An exposed helix beside the edge of a strand poses a mixed chemical problem: a binder has to cover nonpolar side chains, accommodate charged ones and find partners for backbone hydrogen bonds. Here that surface belongs to a DUF721 domain-containing protein from Pseudomonadota, and the binder is a nanobody. All structures and outcomes below are computed predictions, not assay results.

The target sequence is: MQRRHHAIPLQQAAQESPSLSSLMNRVHASSERLNAVRSLIPAALRPNVVAGPIEDNSWCLIVHSNAVAAKLRQLVPSLLAHLNTHGLHVASIRIKVQNR

The starting nanobody is: QVQLVESGGGVVQPGRSLRLSCAASGFTDPINTMGWYRQAPGKQRELVARINIVYRTINYADSVKGRFTISRDNSKNTMYLQMNSLKPEDTAVYYCAATSYDPGDYYTLHWGQGTQVTVSS

Co-folded model of the target and the binder:
């Protein structure tokens, strides 16, 4: 009599990448990138910039006003290049404005 | 499809000059910045020179200021790097880079394939 349960758990564990582990890695990757570019962001602007999600190699930066967004846009090419030359790869950066 | 094609690399003696070109094609979104990076064996890729087309600013690495000049031909979507007074330390693969911008507020970085510059006796 074959015990399917013992053979399946090992294979399932190897194939299952927990969705939670993937989310935790993306959260850590986003925070790591914001920390890496912190010195490139003027100190007055930093409290208004929040690390958003990384999805499909695109990094979201969240800001709370159009005025902050306008200033951040001038910096984004430098932020993007800095990350890609320092081993913190992203293909793109998106700015999202949340007015709350 | 986006393409950045470098040309003008080669082998030269110290003190000589080279001019690199980067032809950009296939961009459906406007180009925001164009620039040159270089990578020597065993080192990180580093900025050499960059033009921000929107804000009309130019930046140079300290190690190349006064020797290298970046320029752009708007009519042909081509960027150049004039490299004068070349030193052995300038030996690297030189990459063209461009950042495009779309209405969704996405900034996307594109790289060329690179061109070898070797400065040696």
């Amino acid at each position: 009599m074959q015990r399917r349960h013992h053979a399946i758990p090992l294979q399932q564990a190897a194939q299952e990448s927990p969705s939670l582990s993937s989310l935790m890695n993306r959260v850590h990757a986003s925070s790591e990138r914001l920390n890496a570019v912190r010195s490139l962001i003027p100190a007055a602007l930093r409290p208004n910039v929040v690390a958003g999600p990384i999805e499909d190699n695109s990094w979201c930066l969240i800001v709370h006003s159009n005025a902050v967004a306008a200033k951040l846009r001038q910096l984004v090419p430098s932020l993007l290049a800095h990350l890609n030359t320092h081993g913190l790869h992203v293909a793109s950066i998106r700015i999202k404005v949340q007015n709350r | 499809q986006v393409q950045l094609v470098e040309s003008g690399g080669g082998v030269v003696q110290p003190g000589r000059s080279l001019r690199l070109s980067c032809a950009a094609s296939g961009f459906t979104d406007p180009i925001n910045t164009m620039g040159w990076y270089r990578q020597a064996p065993g080192k990180q890729r580093e900025l050499v020179a960059r033009i921000n087309i929107v804000y009309r600013t130019i930046n140079y690495a300290d190690s190349v200021k006064g020797r290298f000049t970046i320029s752009r031909d708007n009519s042909k979507n081509t960027m150049y790097l004039q490299m004068n007074s070349l030193k052995p330390e300038d030996t690297a693969v030189y990459y063209c880079a461009a950042t495009s911008y779309d209405p969704g507020d996405y900034y996307t970085l594109h790289w060329g394939q690179g061109t070898q510059v070797t400065v040696s006796s």

Numbering runs sequentially along each chain, not by an antibody scheme, and residues are the nanobody's unless marked as the target's. Initially, CDR3 pairs with the target backbone from A91 to I95, while all three CDRs and the framework meet the helix. Each round mutates the template, meaning the best design so far.

Does the Y55L variant still hold onto the target as well as before? No, it is predicted to hold on far less well. In CDR2, Y55 rests against target Q74, whereas the leucine variant cannot be placed reliably. Leucine may be a poor substitute for a flat ring lying against an amide.

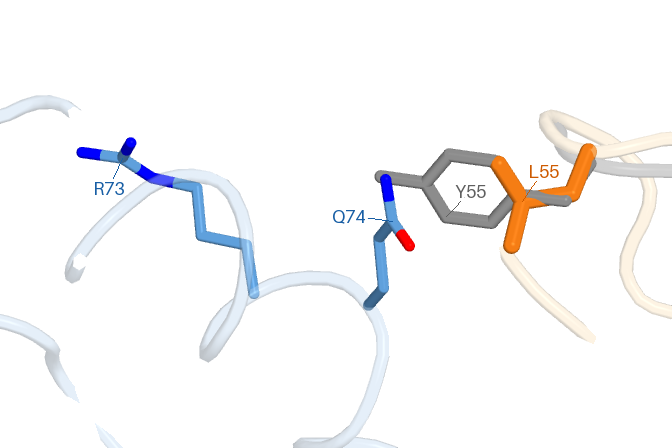
Y55L is shown near target R73 and Q74, with the old side chain gray, the new one orange and target residues blue. Each close-up shows one of several predicted models, with close polar atoms joined by dashes; some don't hold up in repeat predictions, and the text doesn't count them.

Is D105E+Y106D a gain-of-affinity change? No, it sharply reduces predicted affinity. In CDR3, D105 forms a salt bridge with target R73 and a backbone hydrogen bond with target I95, while Y106 lies against target R94. The variant has no dependable pose, and neither mutation can be blamed alone.

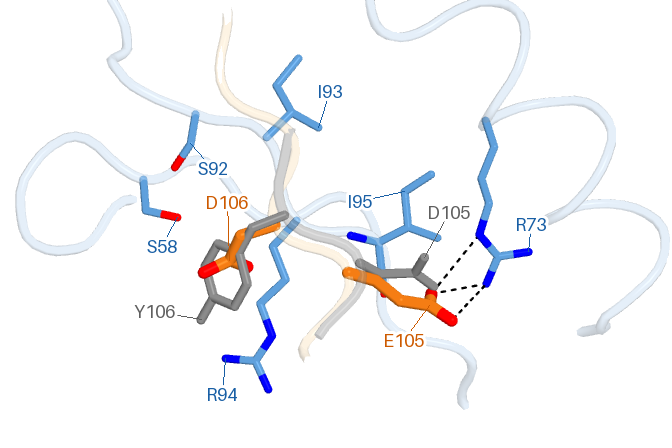
D105E+Y106D is shown with target R73, R94 and I95.

Does the N32L+N52V variant bind more tightly than the template does? No, less tightly in the prediction. N32 in CDR1 only grazes target P77, and N52 in CDR2 has no consistent partner. With the variant's placement uncertain, contacts do not explain the loss.

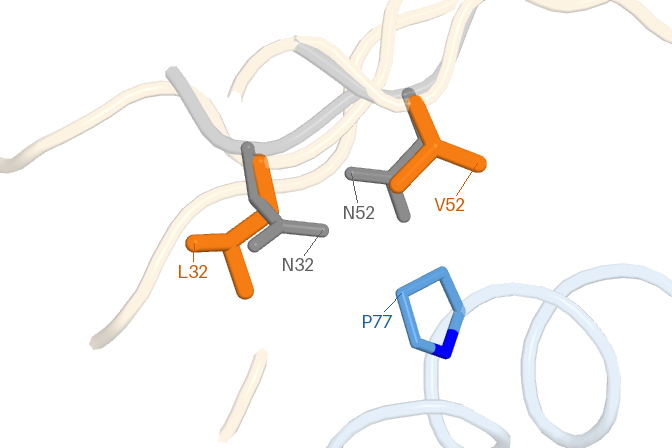
N32L+N52V is overlaid on the template's pose near target P77.

Should we worry that Y55D might wreck binding? Yes, binding is predicted to worsen. A short carboxylate replaces the ring against target Q74, and no clear pose emerges. Aspartate probably offers too little packing surface.

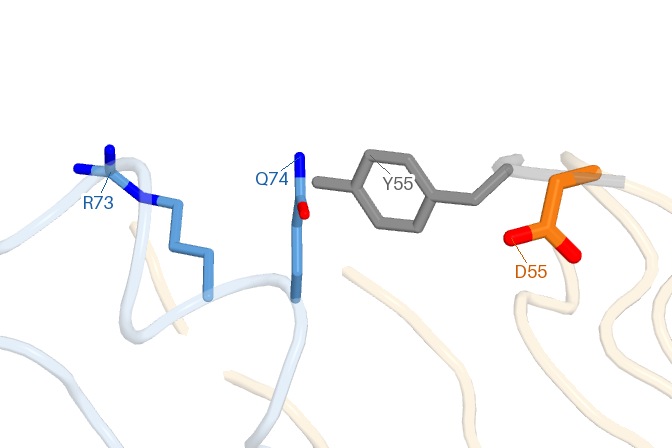
Y55D is shown beside target R73 and Q74.

In which direction does N52L+Y106W push binding? Steeply downward, as modelled. N52 has no regular contact to lose, but Y106 leans on target R94, where a larger ring might fit badly. That remains a guess, since both change together and the variant's position is unresolved.

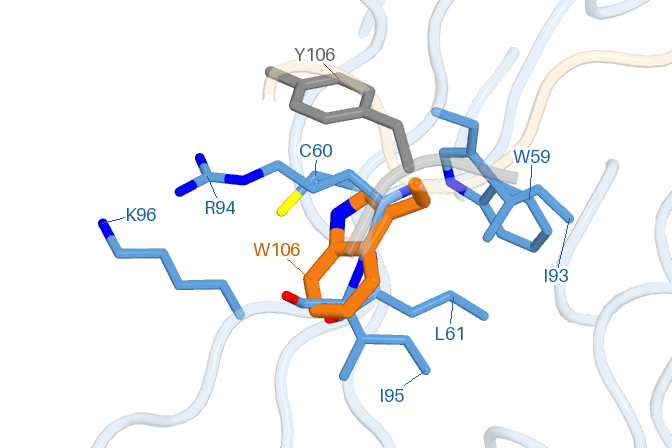
Y106W is overlaid on the template's pose near target W59, R94 and K96.

Does the R50L+N52P variant keep its hold on the target? No, its computed hold is much weaker, with no trustworthy pose. Leucine cannot reproduce the hydrogen bond from R50 to target S78, and proline may distort CDR2. Either could contribute.

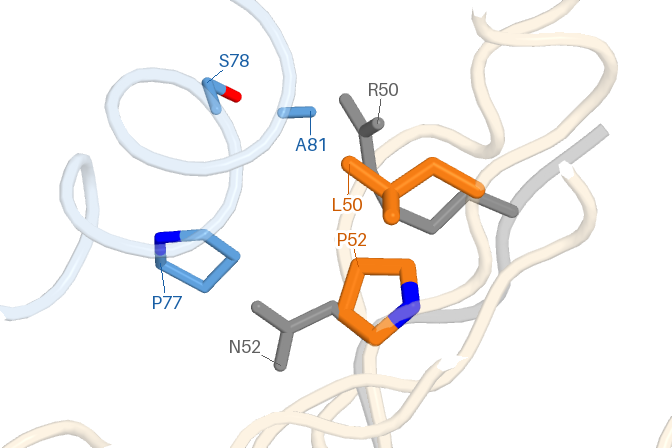
R50L+N52P is shown with target P77, S78 and A81.

Is T99L+Y107T a gain in affinity? No, predicted affinity falls a long way. In CDR3, T99 touches target P77, while Y107 covers target R73, V76 and P77 and pairs with the backbone of target I93. The variant cannot be positioned with confidence. Threonine seems too small to replace the ring, though T99L may also hurt.

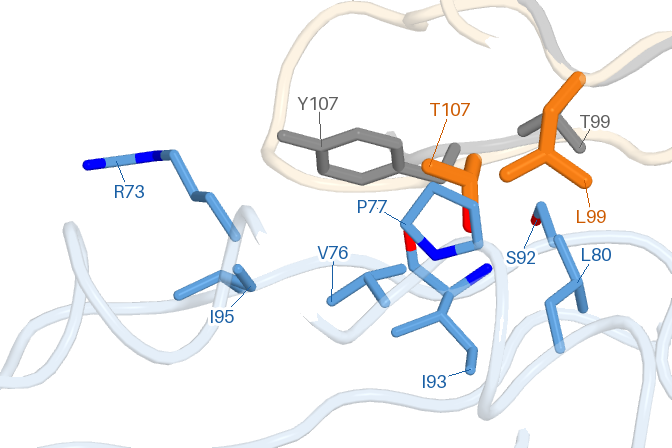
T99L+Y107T is overlaid on the template's pose near target R73, V76 and P77.

Does the Y106T variant bind more tightly than the template? Yes, far more tightly by prediction, and it becomes the new template. Both side chains rest on target R94, so contacts alone do not explain the gain. Compact, beta-branched threonine may suit the extended backbone that runs along the target strand.

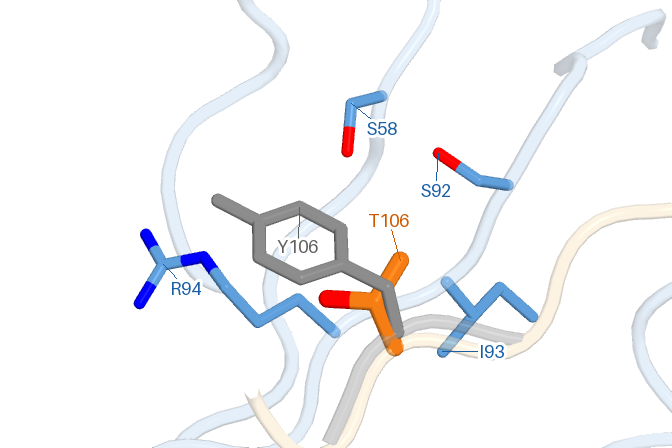
Y106T is shown beside target S92, I93 and R94.

Is there reason to fear that N52L harms binding? Yes, binding is expected to worsen. Asparagine makes no lasting contact here, and leucine merely brushes target Q74. The added nonpolar surface apparently finds little to cover.

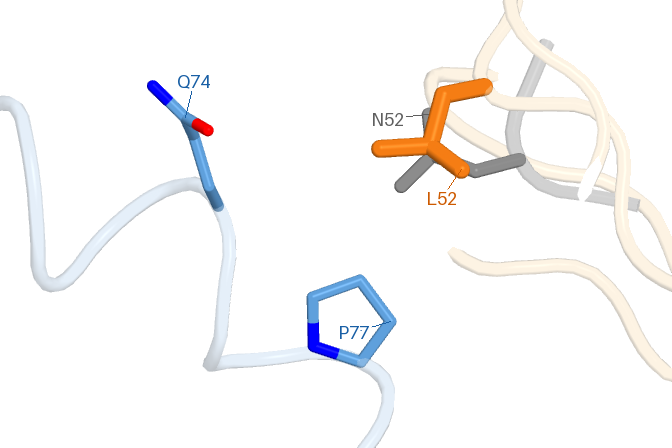
N52L is shown near target Q74 and P77.

Which way does T99M move binding? Far downward in the model. Methionine meets target P77 just as threonine does, so no lost contact accounts for the drop. A long side chain may crowd this spot, which would also fit the round containing T99L.

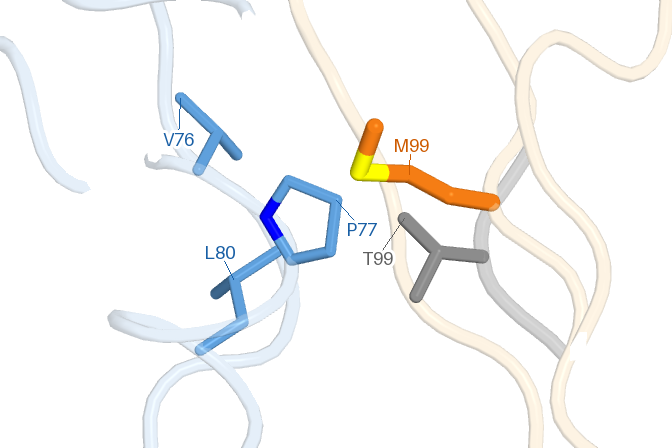
T99M is shown with target V76, P77 and L80.

Does the Y101T+G104D variant hold on as well as before? Yes, it is predicted to hold even better, and both mutations join Y106T in the template. Within CDR3, position 101 gives up a faint touch on target R73, while position 104 goes from skimming target R94 to skimming both R94 and I95. R50 also loses its hydrogen bond to target S78. Negative charge near the target's arginines may help, but no new salt bridge appears and neither mutation is tested alone.

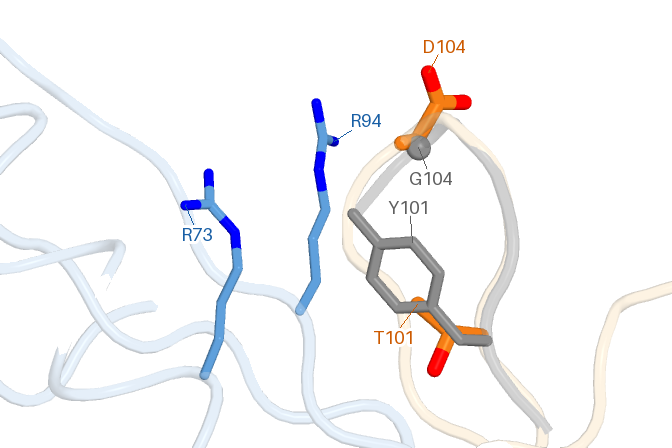
Y101T+G104D is shown near target R73 and R94.

Is N52V a gain-of-affinity substitution? No, it reduces computed affinity. In this template N52 lightly touches target Q74 and P77. Valine keeps neither contact, although R50 regains its hydrogen bond to target S78. Together with N52L, this suggests that the polar amide suits the loop better than a hydrocarbon does.

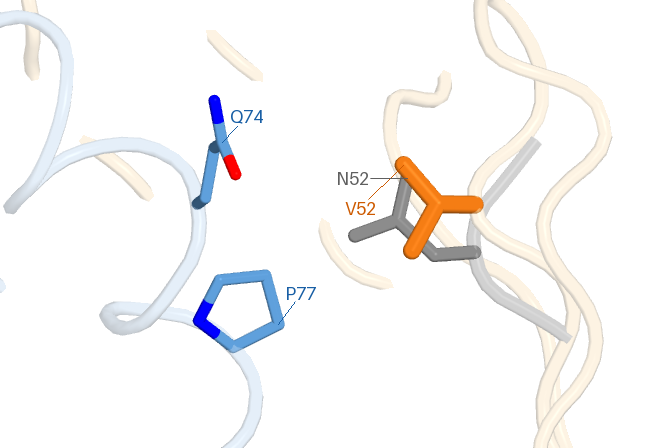
N52V is shown with target Q74 and P77.

Does the Y55K variant bind more tightly than the template? No, it is modelled as binding less tightly. Lysine still lies against target Q74, so contact alone seems insufficient. A flexible, charged chain may match that surface less well than a rigid ring.

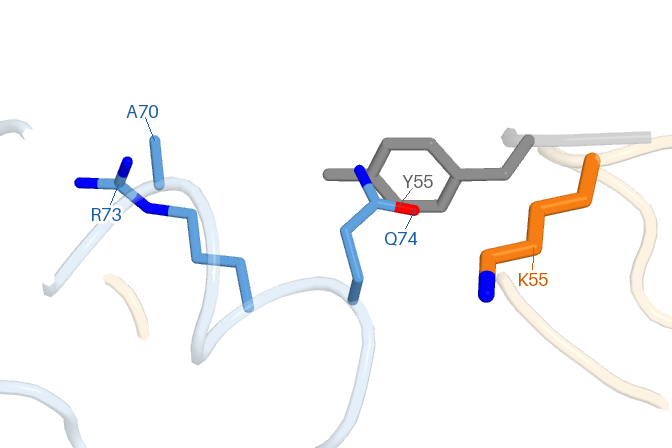
Y55K is shown near target A70, R73 and Q74.

Should we be concerned that D105G might spoil binding? Yes, binding is predicted to worsen greatly. The salt bridge to target R73, the backbone bond to target I95 and the packing on both disappear, leaving only glancing contacts along target I93 to I95. Glycine removes the charge and probably loosens the paired backbone as well.

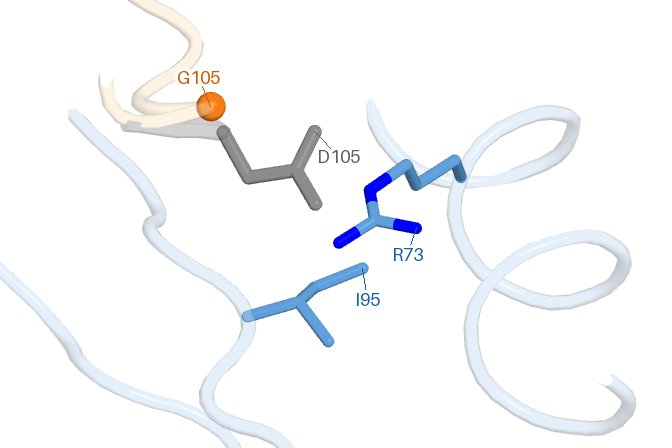
D105G is shown with target R73 and I95.

In which direction does Y107L push binding? Downward, by prediction. Leucine retains the contacts with target R73, V76 and P77 and the backbone bond to target I93. However, Y37 stops packing against target T85, as does D105 against target R73 and I95. The ring may therefore help seat the wider interface.

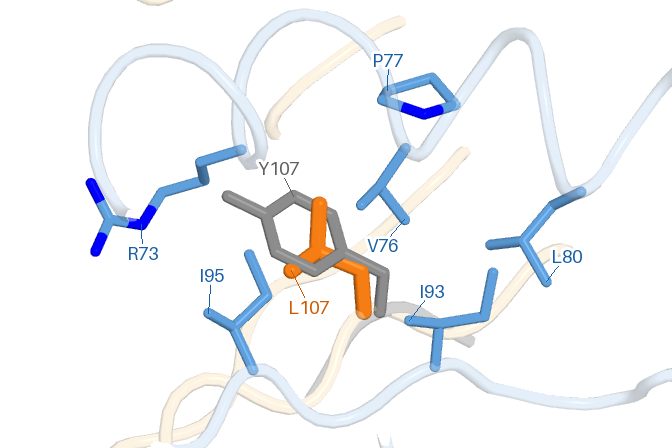
Y107L is shown among target R73, V76, P77 and I93.

Does the Y55I variant grip the target as well as the template does? No, its predicted grip is weaker. Isoleucine fails to maintain tyrosine's contact with target Q74. With leucine, aspartate and lysine also falling short, the preference seems to be for tyrosine's ring or hydroxyl.

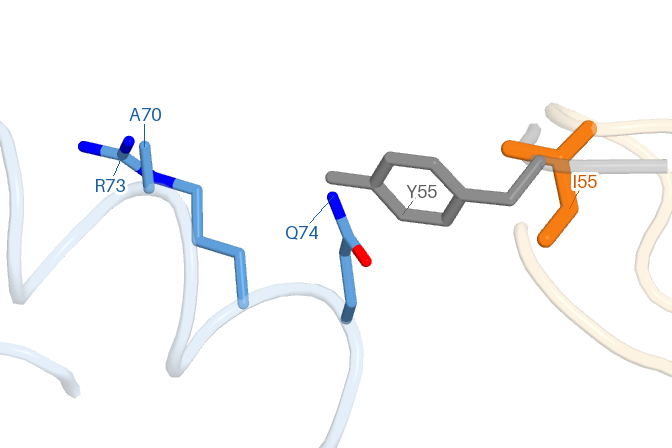
Y55I is shown beside target A70, R73 and Q74.

Does Y107M bring a gain in affinity? No, modelled affinity drops sharply. Methionine keeps target V76 and P77 and the backbone bond to target I93, but leaves target R73. Y37 no longer packs against target T85, nor D105 against target I95, though R50 again hydrogen-bonds to target S78. A thin chain presumably cannot span what the ring covers.

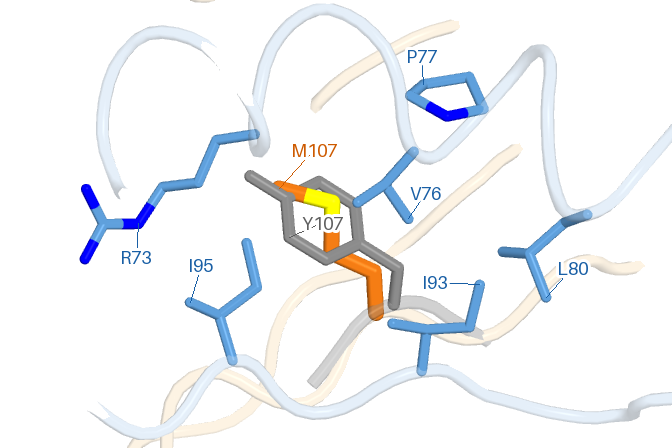
Y107M is shown among target R73, V76, P77 and I93.

The best design overall carries Y101T+G104D+Y106T and ranks far above the start, with a confidently predicted interface. Its sequence is: QVQLVESGGGVVQPGRSLRLSCAASGFTDPINTMGWYRQAPGKQRELVARINIVYRTINYADSVKGRFTISRDNSKNTMYLQMNSLKPEDTAVYYCAATSTDPDDTYTLHWGQGTQVTVSS

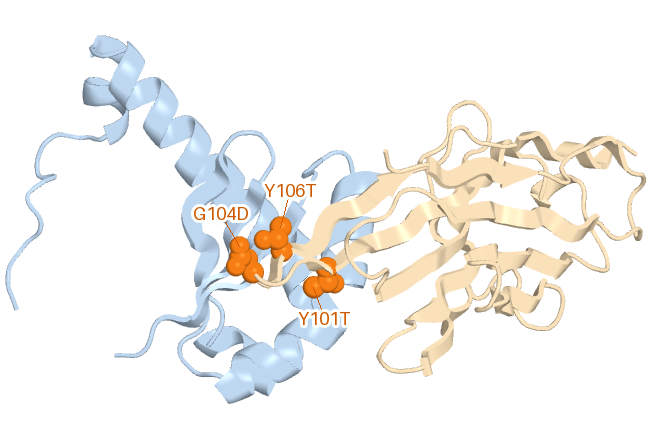
The final complex shows the target in pale blue and the nanobody in pale orange, with Y101T+G104D+Y106T as orange spheres.

The predictions favor a CDR3 that pairs with the target's backbone, joining D105, Y107 and L109 to target I95, I93 and A91 respectively. Along it they prefer aspartate at 105 for target R73, compact threonine at 106 against target R94, and tyrosine at 107 across target R73, V76 and P77. T101 and D104 are favored as a pair.

Against the helix, they favor tyrosine at 55 on target Q74, small threonine at 99 on target P77 and asparagine nearby at 52. T33, R50 and the framework residues Y37, Q44 and R45 extend the modelled interface from target P77 to H86, though no round isolates their roles. The changes to avoid are nonaromatic replacements at 55 or 107, loss of the side chain at 105, extra bulk at 99 and hydrophobic residues at 52.